A methionine flanked by other methionines marks this site on a cytoplasmic protein from Desulfobacteraceae. Together they make a pliable, oily patch, with acidic side chains and a stretch of loop nearby. The design set against it is a helical minibinder of 90 residues.

The target sequence is: MQRTKTITIGERDITIKELSVAQIRDMMDEMEKEKITTIDLLFPDSLPPVAIAGSTGISVKKLEEDFSPSELKQVIDGVENLNPFFANMMSRMAKIGEAVLKEKASTPPAVN

The starting binder is: DNVEKLRRFLGYVNRRKLVAIIVKGKRKIRREGSGEALEELIRAFRDYLRSLSNPSLDLAEEALRQILDAGVISEDEFREFIRVAREALR

The predicted pose of the binder on its target:
């Protein structure tokens, strides 16, 4: 059963749902076509906008139109909290570079 | 077939990480206005590309084109990042 949580922003109630495995699979198949959005520019370390839209039922366009950056931050945080496995998977896939960057900050470049 | 889907998804994740590195680096340069911040950005970009198990110039170029089109970097900066990527990947 997908977990849900309702958050209130101003006088709006927004229902956030845990993404199903099928939804995640379908997003992964289509994500390579996604262009960067203003949401990506504001929140470059967050789950991608298509995942935020899938979890909230609010299109990317409406996410941009209907929320201030601080309000959108609350929505994004709620989505990431309900989708910890997907957020963790995205973070792990990106972390290969972070480990190398941390080592380089303390050690000169070496021949691999 | 699932291996191919995972590769495409990993490519997407890696492109998003390259975008994040550049966006955050540009914010730092704007905030600090220093050549040191620019050198840090170039180093982070190069180091991330070298850290990938199967890096390609195509992956870097696609990410760079997206942020060029979004107005985050100039054409001159795009050319510089391409040159850095070519050197990093030999």
């Amino acid at each position: 059963m997908q977990r849900t949580k309702t958050i209130t922003i101003g006088e709006r109630d927004i229902t956030i749902k845990e993404l199903s495995v099928a939804q995640i699979r379908d997003m992964m198949d289509e994500m390579e076509k996604e262009k960067i959005t203003t949401i990506d520019l504001l929140f470059p370390d967050s789950l991608p906008p298509v995942a935020i839209a899938g979890s909230t039922g609010i299109s990317v366009k409406k996410l941009e139109e209907d929320f201030s950056p601080s309000e959108l931050k609350q929505v994004i945080d709620g989505v990431e909290n309900l989708n910890p496995f997907f957020a963790n998977m995205m973070s792990r896939m990106a972390k290969i570079g972070e480990a190398v960057l941390k080592e380089k900050a303390s050690t000169p470049p070496a021949v691999n | 077939d699932n291996v191919e889907k995972l590769r495409r998804f990993l490519g997407y994740v890696n492109r998003r990480k390259l975008v994040a590195i550049i966006v955050k680096g540009k914010r730092k340069i704007r905030r600090e206005g220093s050549g040191e911040a620019l050198e840090e950005l170039i180093r982070a970009f190069r180091d991330y590309l070298r850290s990938l198990s199967n890096p390609s110039l195509d992956l870097a170029e696609e990410a760079l084109r997206q942020i060029l089109d979004a107005g985050v970097i100039s054409e001159d900066e795009f050319r510089e990042f391409i040159r850095v990527a070519r050197e990093a990947l030999r």

All structures here are computed, and the effect of each mutation is inferred from a prediction rather than measured.

That methionine is the target's M90. At the start it touches F9 and V13 of the binder's first helix, which supplies most of the interface. The same helix pairs K5, R8, R16, K17 and K24 with the target's D29, E32, D40, E98 and D45, respectively. Each mutant is made from the incumbent, the best binder so far, and compared with it.

Does the R27Y mutant retain less predicted affinity than the incumbent? Yes, it retains less. The binder's R27, late in the first helix, hydrogen bonds to the backbone of the target's L41 and L42. With tyrosine there, the binder cannot be placed reliably. Arginine is long and flexible, with several hydrogen bond donors, and a stiff ring with one hydroxyl probably cannot reach that backbone in the same way.

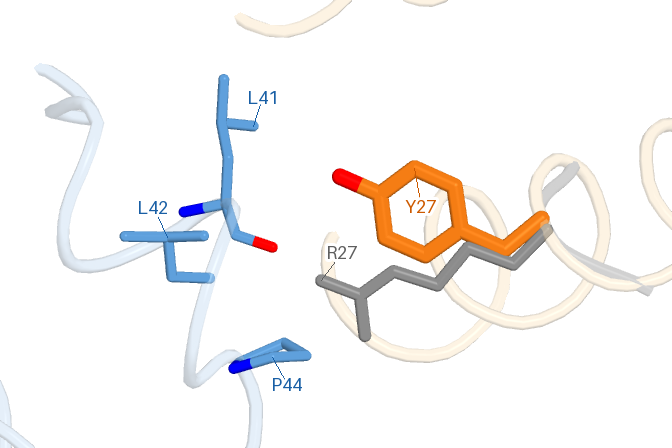
R27Y is overlaid on the earlier pose, with the old side chain gray, the new one orange and the target's L41, L42 and P44 blue. These views use one predicted model apiece and draw its polar contacts as dashes; a bond that most other predictions lack is treated as absent in the text.

Are R8M, F9Y and V19P together expected to enhance or reduce affinity? They are expected to reduce it greatly. In the incumbent's first helix, R8 forms a salt bridge with target E32, F9 nestles among the methionines, and V19 touches target I36. The mutant has no dependable pose. Losing a charge, burying a hydroxyl and putting proline in a helix could each do harm.

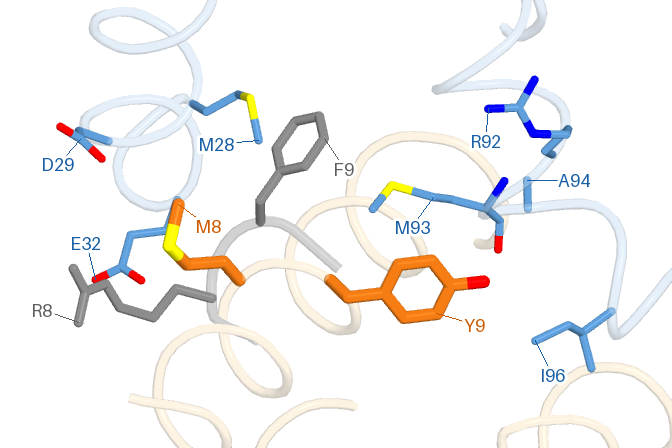
F9Y and R8M are overlaid on the earlier pose near the target's M28, E32 and M93.

Would Y12F, R27K, R43E and D47L be a step backward for this binder? Yes, predicted binding worsens sharply. Beforehand, binder Y12 lies against target M31 and P48, and binder R27 holds the target backbone. On the binder's second helix, D47 touches target L101, while R43 has no lasting contact. The new arrangement is too uncertain to show which mutation is costly.

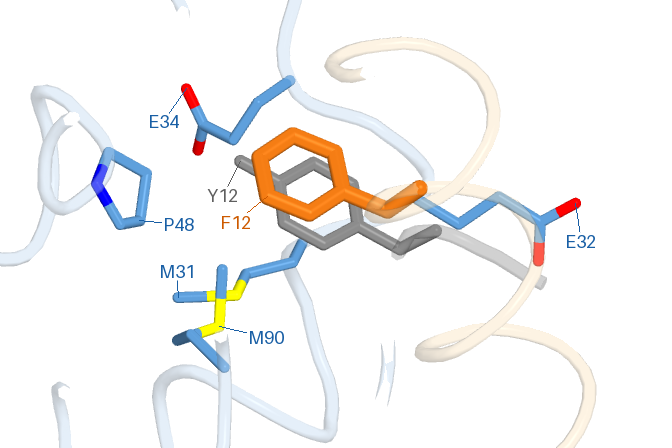
Y12F is shown with the target's M31, P48 and M90.

Where does the mutant with K5R, V23M, R27L and S51Q stand relative to the incumbent? It is far behind in predicted binding, with no trustworthy placement. In the incumbent, K5 pairs with target D29, V23 grazes target L41 and P44, and second-helix S51 bonds to the backbone of target G97. Leucine cannot replace the side-chain hydrogen bonds of binder R27, which may be part of the loss.

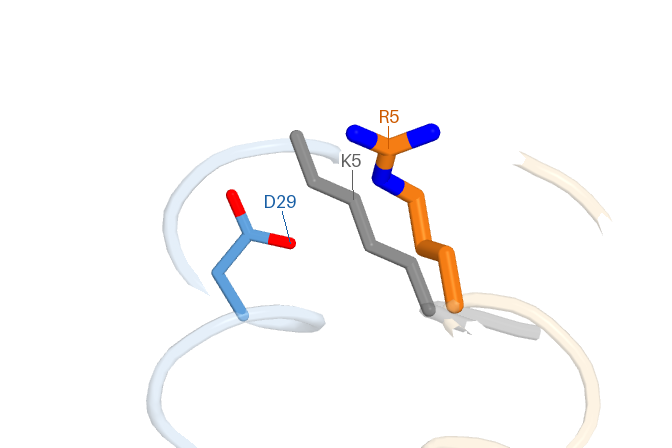
K5R is overlaid on the earlier pose beside the target's D29.

Would R16Y, E62A and A70E make the binder better? Probably not; it looks far worse, and its position on the target is unresolved. Binder R16 forms a salt bridge with target D40, bonds to the backbone of target S46 and rests on target P48. Neither third-helix residue, E62 or A70, steadily touches the target here. Losing the arginine is thus a plausible cause, though it is not tested alone.

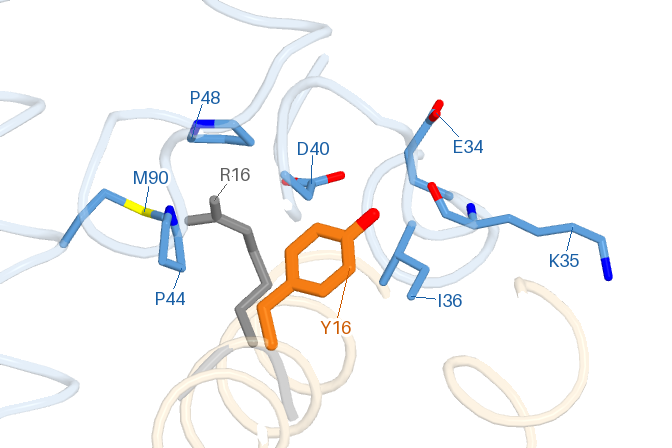
R16Y is overlaid on the earlier pose among the target's I36, D40, P44 and P48.

Does the Y12M mutant retain less predicted affinity than the incumbent? No, it holds more, and it becomes the incumbent. The binder's tyrosine touches target M31 and P48, whereas methionine touches target M31 and M90, and the pose shifts. Binder L6 and R7 gain the target's V100 and L101, and binder L10 moves from target M93 to A94. Binder K5 and F9 lose their packing against target D29 and M89, respectively. A flexible, nonpolar side chain may let this version of the helix settle more favorably.

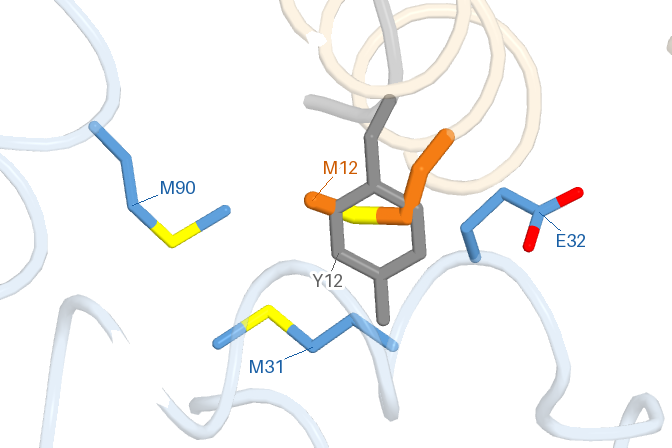
Y12M is shown near the target's M31, E32 and M90, with the old binder laid onto the new pose.

Is the combination of F9L, A20L and K24Q expected to raise or lower affinity? It is expected to lower it a great deal. Along the incumbent's first helix, F9 meets target M28, M90, M93 and A94, A20 sits against target P44, and K24 pairs with target D45. No clear pose emerges afterward. An underfilled methionine patch, crowding at the proline and a lost charge pair are all possible reasons.

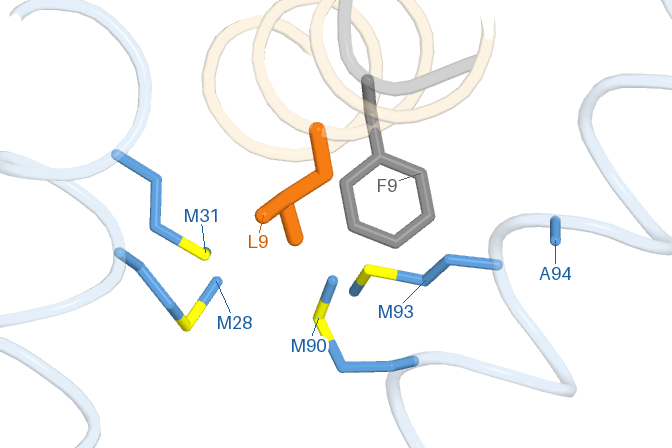
F9L is shown among the target's M28, M31, M90, M93 and A94.

Would R7F, F9Y, R16F and A70H set this binder back? Yes, modelled binding is much worse. In the incumbent, R7 leans on target L101 and A70 now touches target I36. The mutant, which cannot be docked with any certainty, enlarges that alanine and adds a polar group to binder F9. It also removes the charge that binder R16 offers target D40. These effects cannot be separated.

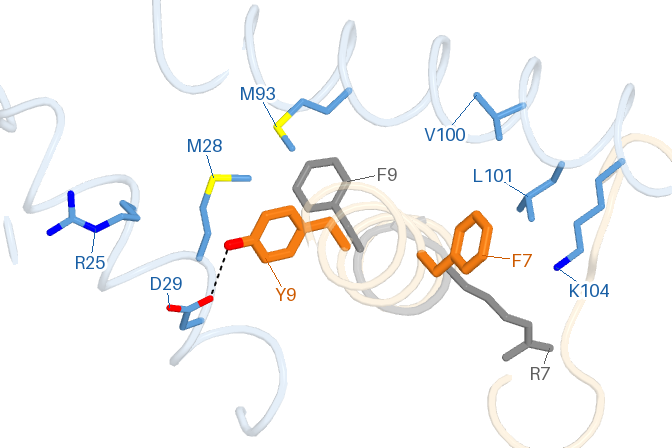
F9Y and R7F are shown with the target's M28, M93, V100 and L101.

Where do F9L, R16M, A20M and R27M leave the binder relative to the incumbent? They leave it far behind in predicted binding, without a settled pose. Methionine keeps some of arginine's reach, but cannot reproduce the polar bonds of binder R16 and R27 to target D40 and the nearby backbone. The binder also loses its ring in the methionine patch and gains bulk facing target P44, so the blame may be shared.

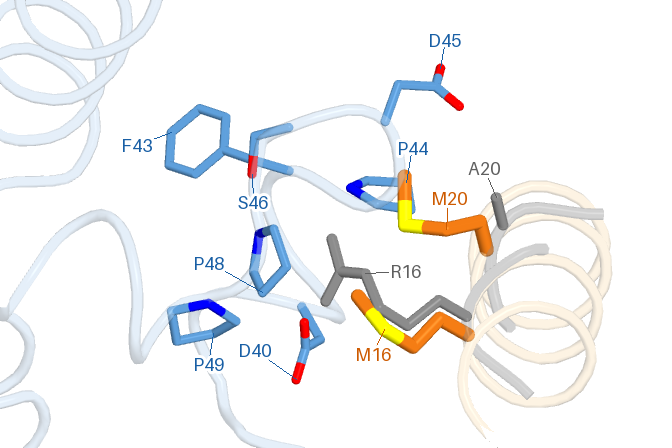
R16M and A20M are overlaid on the earlier pose near the target's D40, P44, S46 and P48.

Would A20G make the binder better? Probably not; it looks worse. The methyl group of binder A20 rests on the ring of target P44, which glycine only brushes. Glycine also favors helices less than alanine does, so both poorer packing and a looser first helix could contribute.

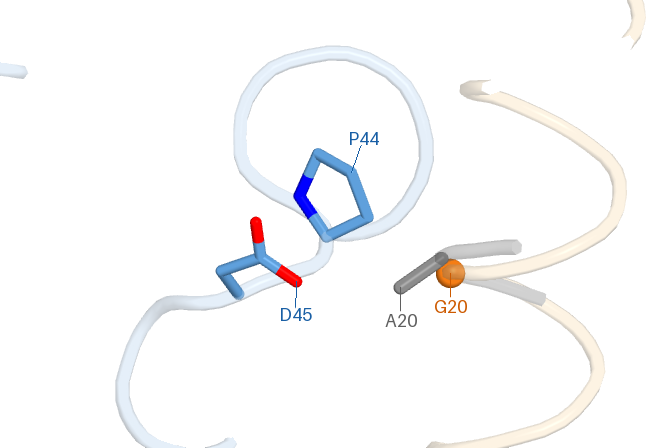
A20G is shown beside the target's P44 and D45.

Does the A70I mutant keep less predicted affinity than the incumbent? Yes, far less. On the binder's third helix, alanine touches target I36, and isoleucine reaches both I36 and L41. Elsewhere, binder L10 gains target L101, while the backbone of binder S53 loses a hydrogen bond to target E98. The branched side chain may nudge the binder out of its seat, though the contacts hardly explain so large a drop.

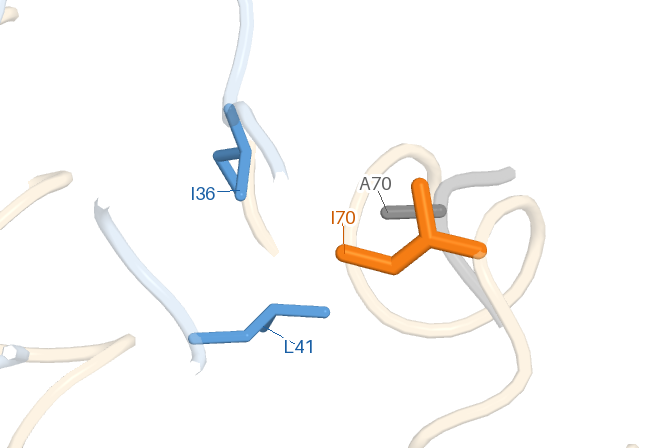
A70I is shown with the target's I36 and L41, with the old binder laid onto the new pose.

Is L38E expected to enhance or reduce affinity? It is expected to do neither, and is not carried forward. This position on the binder's second helix has no lasting contact with the target as leucine or as glutamate, which probably explains why the new charge matters so little.

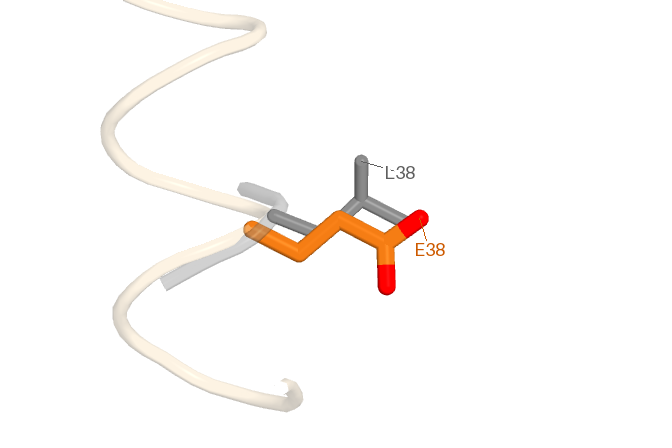
L38E is shown with no target residue close enough to draw.

Would M12V, A20N and K24D be a step backward? Yes, computed binding falls steeply, and the pose becomes uncertain. In the incumbent, M12 reaches target M31 and M90, A20 meets target P44, and K24 pairs with target D45. Valine is shorter than methionine, asparagine brings polarity to a nonpolar contact, and aspartate would face a like charge. Any of these may contribute.

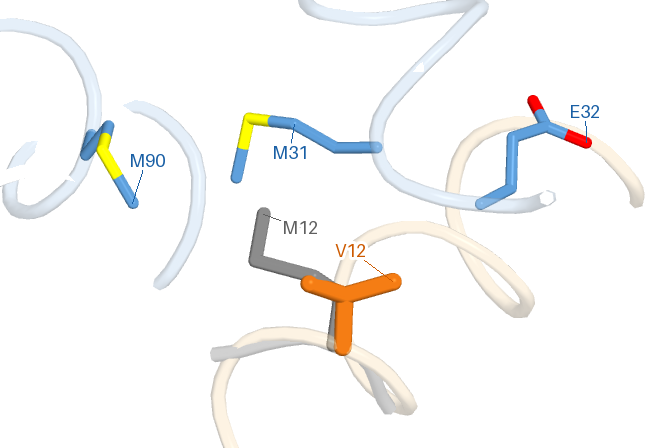
M12V is shown near the target's M31, E32 and M90.

How does the mutant with K5Q, R8K, L10V and R27F stand against the incumbent? It trails far behind in predicted binding. Binder position 5 only grazes target D29 either way. Lysine at position 8 loses the contact with target E32, and valine at position 10 trades target A94 for G97 and L101 while keeping E98. Binder F27 merely skims target L41, without arginine's backbone bonds. That loss echoes R27Y, but need not be the whole cause.

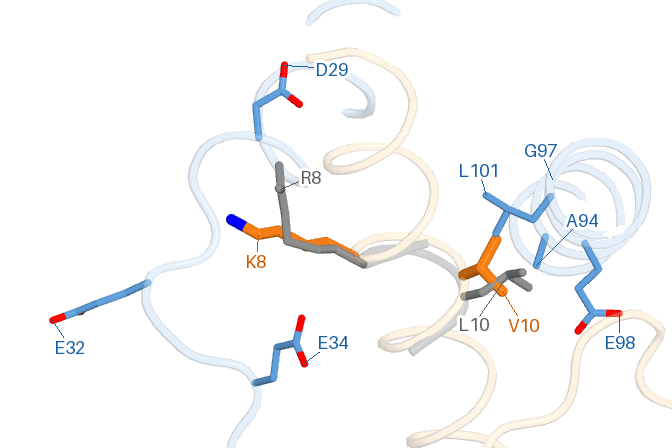
L10V and R8K are shown with the target's E32, A94, G97, E98 and L101.

Would K5R, V13M and N14I make the binder better? Probably, yes, and all three pass into the new incumbent. Binder R5 forms a salt bridge with target D29, which lysine scarcely reaches. Binder M13 keeps valine's contact with target A94 and adds M90, as binder M12 lets go of that methionine. Binder position 14 has no steady contact before or after. The charge pair and the longer nonpolar side chain are both plausible contributors, but neither is isolated.

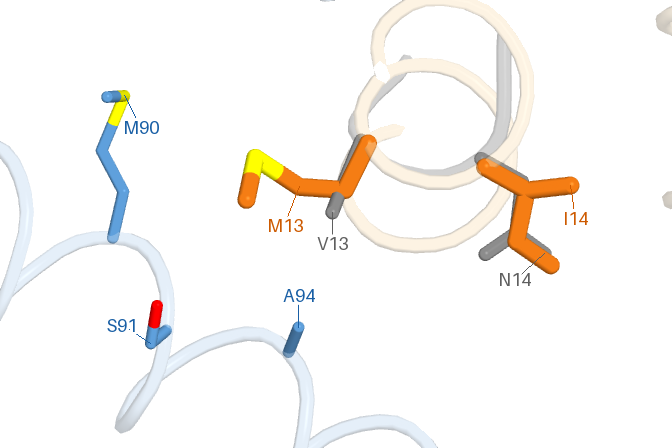
V13M and N14I are shown near the target's M90, S91 and A94.

Does the mutant with M12Y, M13Y, L68Y and I82M retain less predicted affinity than the incumbent? No, it holds more, and takes over. Binder Y12 keeps methionine's contacts with target M31 and E32 and adds P48, while binder Y13 keeps target M90 and A94 and adds S91. Positions 68 and 82, on the binder's third and fourth helices, make no steady contact. Binder P55 gains target L101, and binder L6 and V19 lose target G97 and I36, respectively. The two rings may cover the patch more broadly. Since Y12M helps earlier, either the preference at position 12 depends on its neighbors or the other mutations outweigh a cost there.

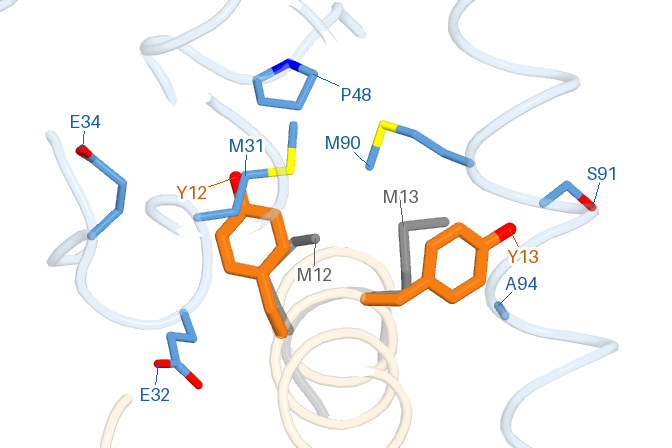
M12Y and M13Y are shown among the target's M31, P48, M90, S91 and A94.

Is I67Y expected to strengthen or weaken binding? It is expected to weaken it greatly. Both side chains touch target I36 from the binder's third helix, but in the mutant, binder A70 loses its contact with I36. Binder L6 and V23 gain target G97 and P44, respectively. The larger ring may disturb a close fit, though these modest changes do not fully explain the loss.

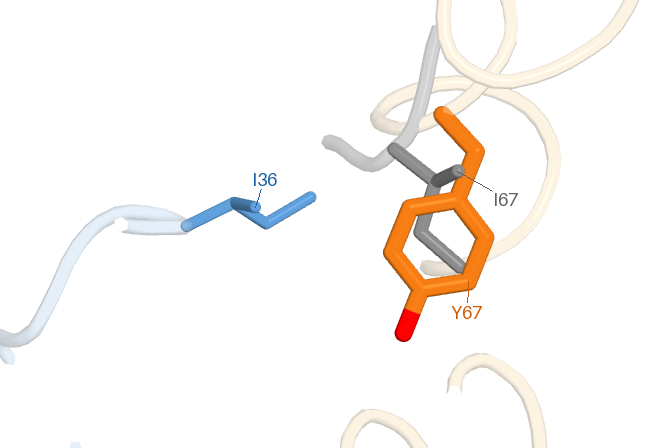
I67Y is shown beside the target's I36.

The best design overall is the one produced by M12Y, M13Y, L68Y and I82M, and it is predicted to bind far better than the start, with a confidently modelled interface. Its net mutations are K5R, V13Y, N14I, L68Y and I82M, with position 12 back at tyrosine.

Its sequence is: DNVERLRRFLGYYIRRKLVAIIVKGKRKIRREGSGEALEELIRAFRDYLRSLSNPSLDLAEEALRQIYDAGVISEDEFREFMRVAREALR

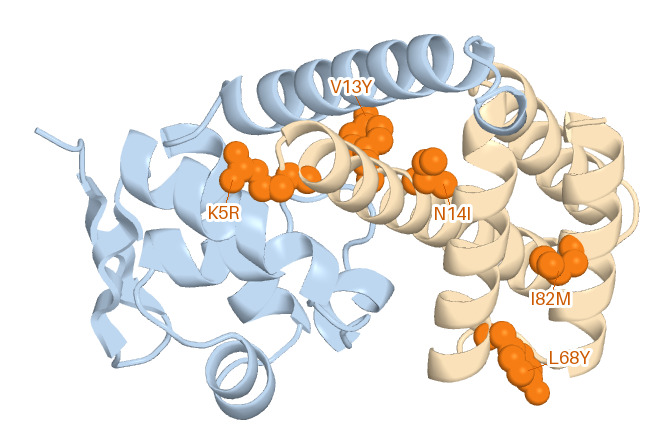
The whole final complex is shown with the target pale blue, the binder pale orange and the side chains that differ from the start as orange spheres.

The predictions favor a binder whose first helix offers large, mostly nonpolar side chains to the target's methionines: phenylalanine at 9, tyrosine or methionine at 12 depending on context, and tyrosine or methionine at 13, both seen only alongside other mutations. Around this core they favor positive charges, with binder R8, R16 and K24 facing target E32, D40 and D45, and binder R27 donating hydrogen bonds to the backbone of target L41 and L42. Of these, only R27 is tested alone.

Where the fit is close, the predictions favor keeping the size as it is: binder A20 against target P44, and binder I67 and A70 against target I36. They argue against glycine at 20, extra bulk at 67 or 70, and sets of mutations that replace F9 or strip the arginines from 16 and 27.